Client: Which surface of the target does the binder cover?

Consultant: A helical face of an MI domain-containing protein from Bilateria, where greasy side chains lie among polar and charged ones. The binder is a nanobody, and its three CDR loops all reach this face. Every structure and outcome here comes from computation, not measurement.

Client: Here are the sequences, each numbered sequentially rather than by an antibody scheme.

Target: MFITTNVHVPQKNTEPIILEYLEHGDTGEAILAFDEIPFGSKRFMIPVIAVEIAMDHKPSHREMTSVLVSDLYGRVVTQKDIGRAFDMLLKNLSDLILDTPDAPTVLGNFIARAIADDCLPPKFVQSYKDKVECDHAR

Starting nanobody: QVQLVESGGGLVQAGGSLRLSCAASGSILDFFWMGWYRQAPGKERELVAAIFILVDSTYYADSVKGRFTISRDNAKNTVYLQMNSLKPEDTAVYYCAAQGILTGQQYWGQGTQVTVSS

This is the structural model for those sequences.
């Protein structure tokens, strides 16, 4: 059981901003809206919620979401926040599939794009590979 | 360029078992996931089972839960699908598939036929 019940407050504050962004495409407006919310240590939830919403939307909205994640980096979220977000999404993948059957492919695309845009560091992938190798060492 | 090679398909009676193998030409630790799709004549291809390499967890379609088991051998860069209690409805071409971490590129095997007779 990896799902935390304390994510409700970030969901309530983030979801309307993401939906407005998907409607109008203005990353600057989204950044200003996020800056006015005191997320504290929960800023990592912004990319989580953005990706979850995008999974139920069309491919053009998924592209817009990748653009948003890249534009939030260094302004609203840190590299650590983005890594933590994708860690949570990966660990919840079994639940995501229940609502979005192609969630593995879609999440893989978001992670690959974040790496290509330099907002997710190469060490993110390497740390997973090291952990998997250790757990399955022969 | 990554290559996926399936083996283990064939003809089997209902209630029987088969084990499919999918060998990758490179390290499976370079994939987000690796798994099996199937396509029966006149039907759309469907995801049957997958292993999410980075988080070491599995997915099964409802139609195969409890009967099929996906597993891996990292040293051999191979994923297996153990298919038990086979039904005529499981008759299909089974495809191995994977998605690369760095580019998101999907890779597909050639497919292997599984035929379950009643």

Each mutant is compared with the working design, the best so far. What does Q99I do?

Consultant: The binder's Gln99, in CDR3, lies against the target's Thr105 and Gly108 and hydrogen-bonds to Asn109 and the Thr105 backbone. With the swap, predicted affinity falls. No reliable pose emerges, but isoleucine's side chain cannot make those bonds, which is the likely cost. Gln99 stays.

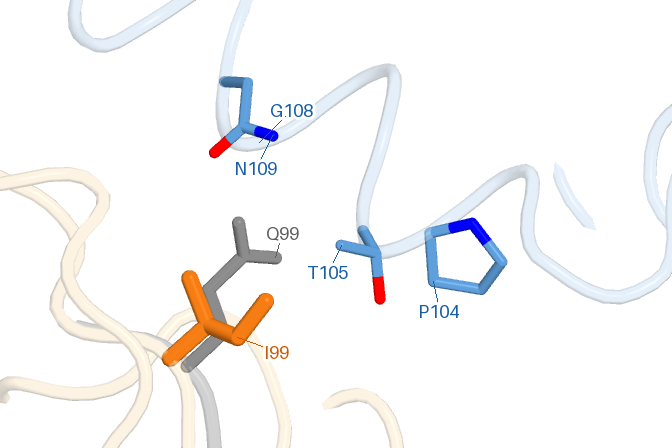
Q99I beside target Pro104, Thr105, Gly108 and Asn109, with the old side chain gray, the new one orange and the target's residues blue. Throughout, dashed lines are the polar contacts of just the one model drawn; a bond that most other predictions lack is treated as absent in the text.

Client: What about I53V/I101V?

Consultant: Ile53 in CDR2 only grazes the target's Val132, while Ile101 in CDR3 rests on its Val125. Predicted affinity rises, and this becomes the working design. The valines keep the same contacts, so the gain has no evident explanation and can't be assigned to either swap.

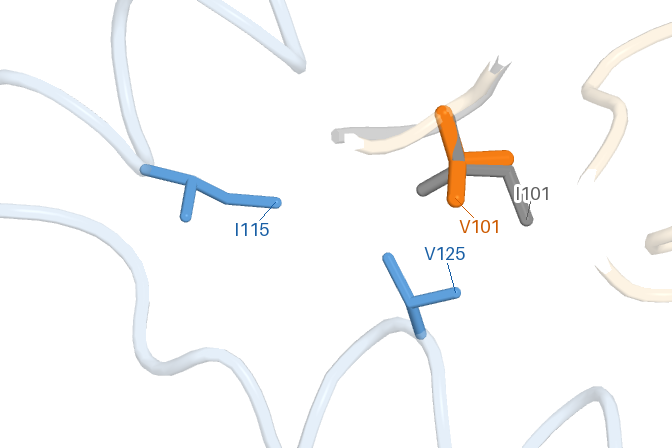
I101V with target Ile115 and Val125.

Client: And W33Y?

Consultant: Trp33 in CDR1 sits against the target's Pro104. Here predicted affinity falls sharply, so tryptophan stays. Tyrosine still meets Pro104 and adds a hydrogen bond to Thr105, but its smaller ring probably covers the proline less well.

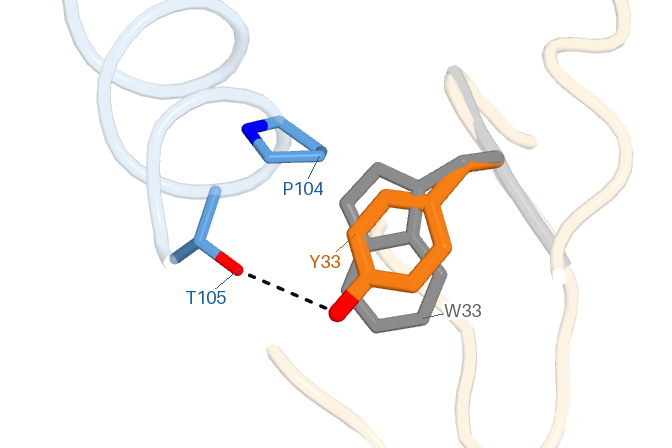
W33Y with target Pro104 and Thr105.

Client: How does L29T/D30V fare?

Consultant: In CDR1, Leu29 leans on the target's Val132 and Glu133, and Asp30 forms a salt bridge with its Lys129. The pair brings a large fall in predicted affinity and is dropped. The pose is uncertain. Threonine offers less greasy surface and valine has no charge to pair with lysine, so either could be responsible.

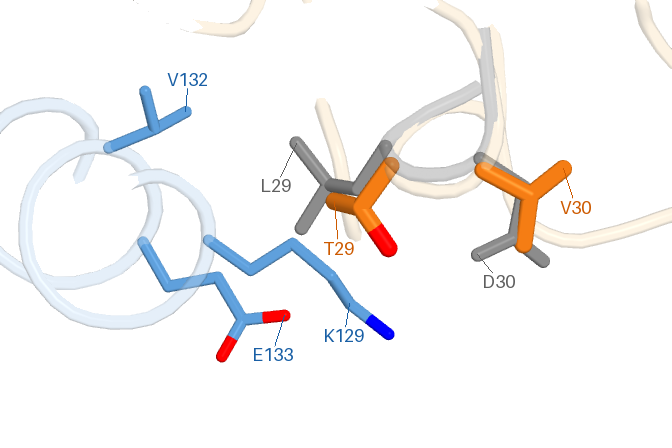
L29T/D30V with target Lys129, Val132 and Glu133.

Client: What happens with L54Y/G104W?

Consultant: Leu54 in CDR2 nestles against the target's Tyr128, and the binder's Gly104 in CDR3 just brushes the target's Asn109 and Ala112. Predicted affinity falls steeply, and neither swap is kept. There is no dependable pose to inspect, though both add bulk, so crowding is plausible.

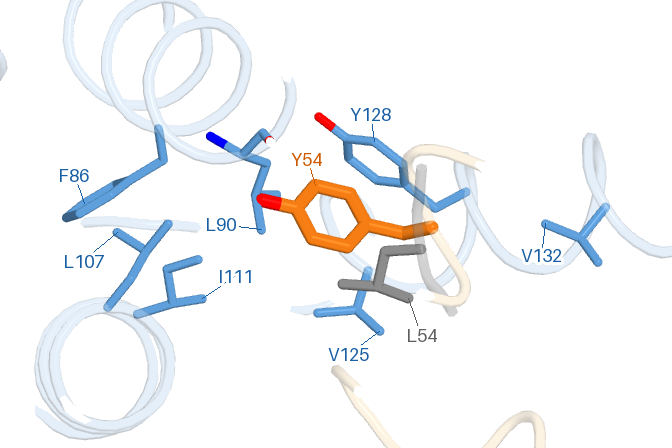
L54Y laid onto the earlier design's pose, with target Phe86, Leu90, Leu107, Ile111, Val125, Tyr128 and Val132.

Client: And L29M?

Consultant: This changes the leucine beside the target's Val132 and Glu133. Predicted affinity rises, and Met29 joins the working design. It keeps those neighbours and also reaches Lys129, perhaps because a flexible, unbranched side chain can settle along the lysine's hydrocarbon stem.

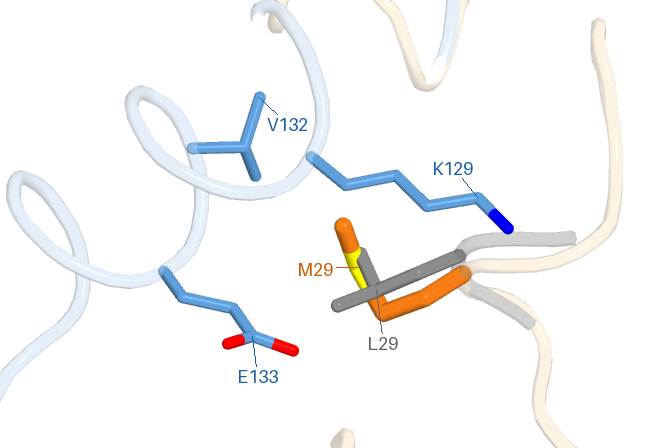
L29M with target Lys129, Val132 and Glu133.

Client: What does L54G/T103D do?

Consultant: Leu54 is the contact with the target's Tyr128, while Thr103 in CDR3 hardly reaches its Ala112. This mutant is set aside, as predicted affinity falls a long way. Its placement is unclear. Glycine removes the leucine's packing, and aspartate may put a charge near a nonpolar spot, but their effects can't be separated.

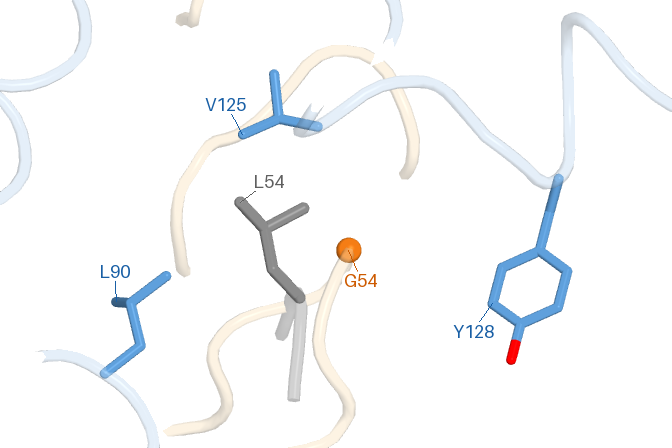
L54G with target Leu90, Val125 and Tyr128.

Client: How about F32L/T103V?

Consultant: Phe32 in CDR1 covers the target's Gly108 and Ile111, and Thr103 is at the fringe by Ala112. Predicted affinity falls heavily, so both residues stay. No trustworthy pose results. A flat ring may fit the helix surface at a glycine better than branched leucine does, though the valine could also be at fault.

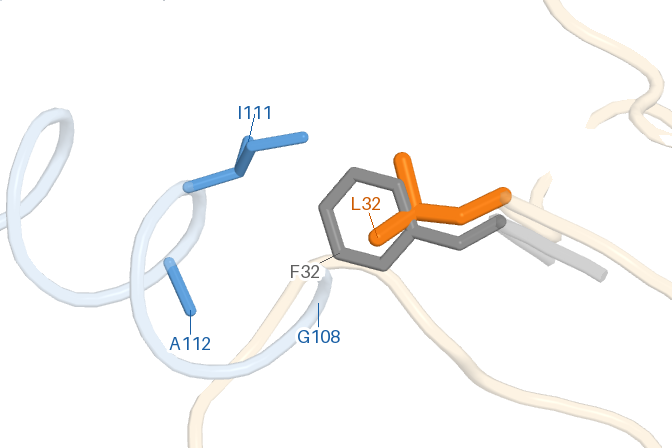
F32L with target Gly108, Ile111 and Ala112.

Client: What about W33Y now that Met29 is present?

Consultant: Trp33 still rests on the target's Pro104. Again the fall in predicted affinity is large, and the swap is discarded. Tyrosine touches Pro104 and bonds to Thr105 as before, while the binder's Phe32 picks up the target's Leu90, Leu93 and Pro104. Those additions apparently don't replace tryptophan's broad ring.

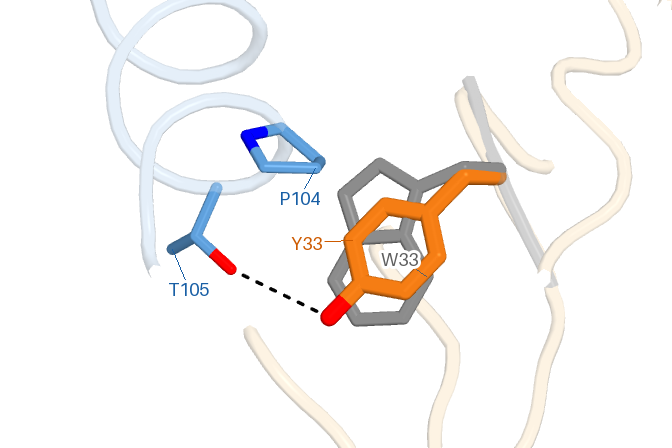
W33Y with target Pro104 and Thr105.

Client: And F32Y/L54F?

Consultant: Phe32 lies over the target's Gly108 and Ile111, and Leu54 against its Tyr128. Predicted affinity falls markedly, leaving the working design unchanged. Tyr32 trades Ile111 for Leu90 and hydrogen-bonds to the backbone of Pro104 and Gly108. Phe54 touches Leu90, Phe124, Val125 and Tyr128.

Nearby, the binder's Val53, Val55 and Arg72 gain packing on the target's Val132, Lys91 and His136 respectively, while Asp56 loses its hydrogen bond to His136. The larger side chains may strain the fit, but the contacts alone don't explain the loss.

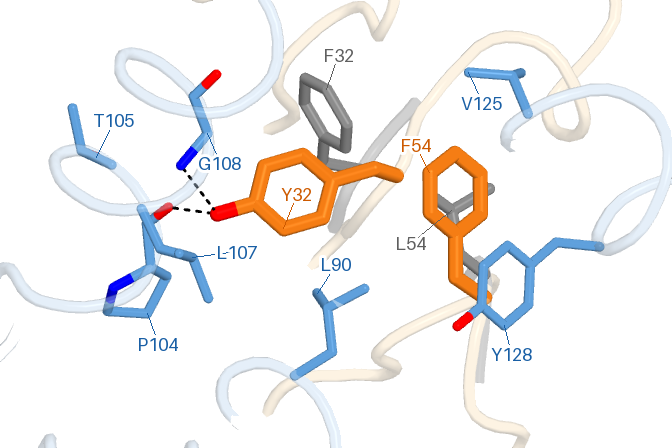
F32Y/L54F with target Leu90, Pro104, Thr105, Leu107, Gly108, Val125 and Tyr128.

Client: What does F32H do?

Consultant: It replaces that same ring over the target's Gly108 and Ile111. Predicted affinity rises strongly, and His32 enters the working design. Histidine stays on Gly108, gives up Ile111 and hydrogen-bonds to the Pro104 backbone. The binder's Leu102 now meets the target's Ile115, while framework Arg72 loses its hydrogen bond to His136.

Tyr32 also bonded to that backbone, in a mutant with another swap, so the bond is no guarantee. Histidine's advantage may be making it from a compact ring.

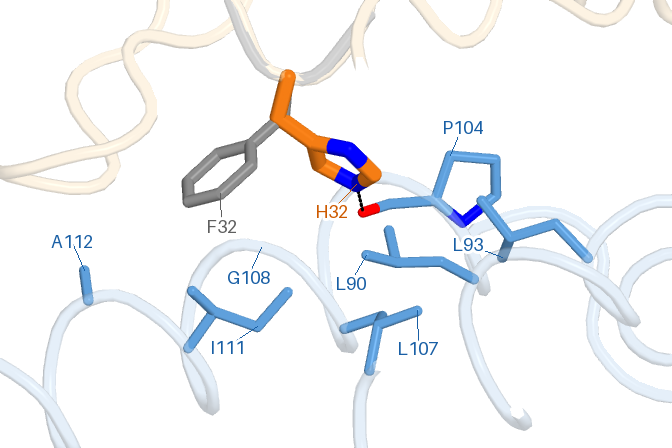
F32H with target Leu90, Leu93, Pro104, Leu107, Gly108, Ile111 and Ala112.

Client: How does F52W compare?

Consultant: Phe52 in CDR2 presses on the target's Leu93 and Pro104. Predicted affinity is essentially unchanged, so Phe52 remains. Tryptophan keeps both contacts, adds Ile97 and hydrogen-bonds to Ser94, which the binder's Tyr59 now touches too. The site seems to have room for a larger ring without rewarding it.

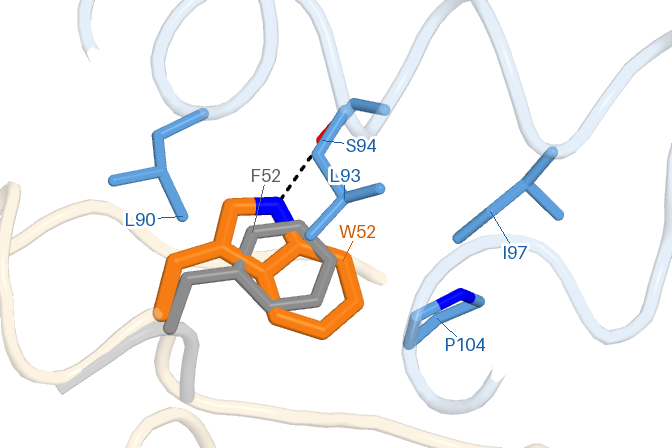
F52W with target Leu90, Leu93, Ser94, Ile97 and Pro104.

Client: And Y59L?

Consultant: Tyr59 in CDR2 lies on the target's Ile97. With leucine there, predicted affinity falls, and tyrosine is retained. Leucine still touches Ile97, so the contacts give no clear reason. Tyrosine's broader face may simply cover it better.

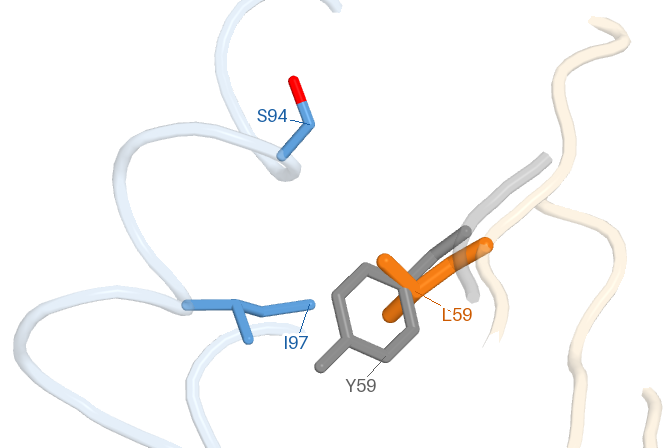
Y59L with target Ser94 and Ile97.

Client: What happens with L54T/Y59F?

Consultant: Leu54 meets the target's Tyr128, and Tyr59 its Ile97. A steep fall in predicted affinity rules the pair out. The binder shifts, with Phe59 still on Ile97 but Thr54 only skimming Leu90 and Tyr128. Weaker packing at 54 is a likely cause, though the missing tyrosine hydroxyl may contribute.

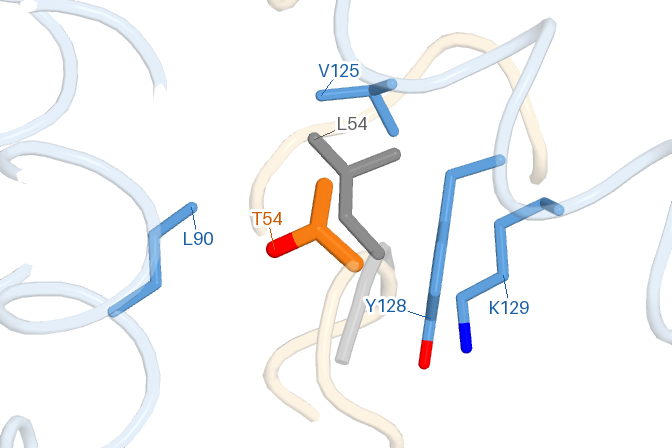
L54T with target Leu90, Val125, Tyr128 and Lys129.

Client: What about Q99N/L102P?

Consultant: Gln99 hydrogen-bonds to the target's Asn109 and Thr105 backbone, and Leu102 in CDR3 rests on its Ile115. Predicted affinity falls substantially, and both originals stay. The model finds no convincing pose. Asparagine may be too short for glutamine's bonds, and proline could reshape the loop as well as giving up leucine's reach.

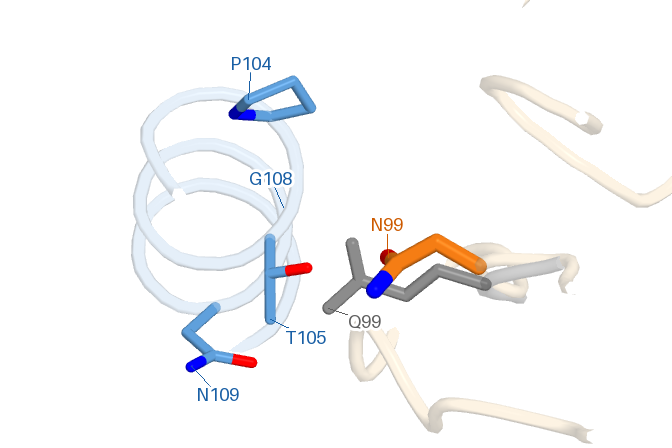
Q99N laid onto the earlier design's pose, with target Pro104, Thr105, Gly108 and Asn109.

Client: And M29L?

Consultant: Met29 now touches the target's Lys129 and Val132. Restoring leucine leaves predicted affinity about level, so Met29 stays. Leucine makes the same contacts, which suggests that methionine's earlier edge depends on its surroundings and fades with His32 present.

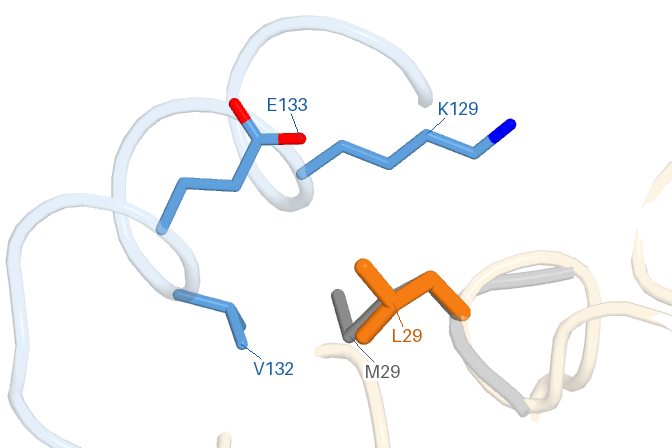
M29L with target Lys129, Val132 and Glu133.

Client: What does F52A do?

Consultant: It removes the ring lying on the target's Leu93 and Pro104. Predicted affinity falls sharply, and Phe52 is kept. Alanine scarcely reaches Leu93, probably leaving a gap that a hydrogen bond gained between the binder's Gln106 and the target's Thr105 can't offset.

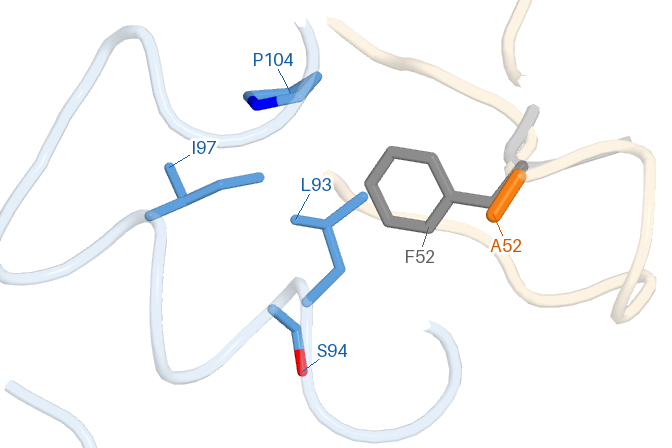
F52A with target Leu93, Ser94, Ile97 and Pro104.

Client: Which design comes out best overall?

Consultant: The one carrying L29M/F32H/I53V/I101V. Its predicted affinity is far above the starting nanobody's, and its interface is modelled with confidence.

Final nanobody: QVQLVESGGGLVQAGGSLRLSCAASGSIMDFHWMGWYRQAPGKERELVAAIFVLVDSTYYADSVKGRFTISRDNAKNTVYLQMNSLKPEDTAVYYCAAQGVLTGQQYWGQGTQVTVSS

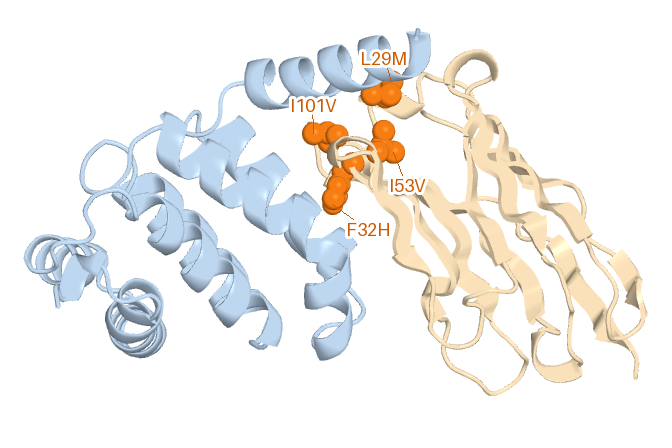
The whole final complex, with the target pale blue, the binder pale orange and the side chains that differ from the start as orange spheres.

Client: So what does this target want from a binder?

Consultant: The predictions favor aromatic cover for the target's Leu93, Ile97 and Pro104: tryptophan at binder position 33, phenylalanine or tryptophan at 52, and tyrosine at 59. They also favor well-placed polar groups around the target's Gly108, with His32 bonding to the Pro104 backbone and Gln99 to Asn109 and the Thr105 backbone.

Medium-sized greasy side chains suit the rest: methionine or leucine at 29 by the target's Val132, Leu54 on Tyr128, Val55 on Leu90, Val101 on Val125 and Leu102 on Ile115. The binder's Asp30 pairs with Lys129. The case for Asp30, Leu54 and Leu102 is less direct, since they change only alongside other swaps, and Val55 is untested.

The predictions argue against shrinking the rings at 33 and 52, or putting a plain hydrophobe at 59 or 99. Extra contacts alone are a poor guide, since several mutants gain them while predicted affinity stays level or falls.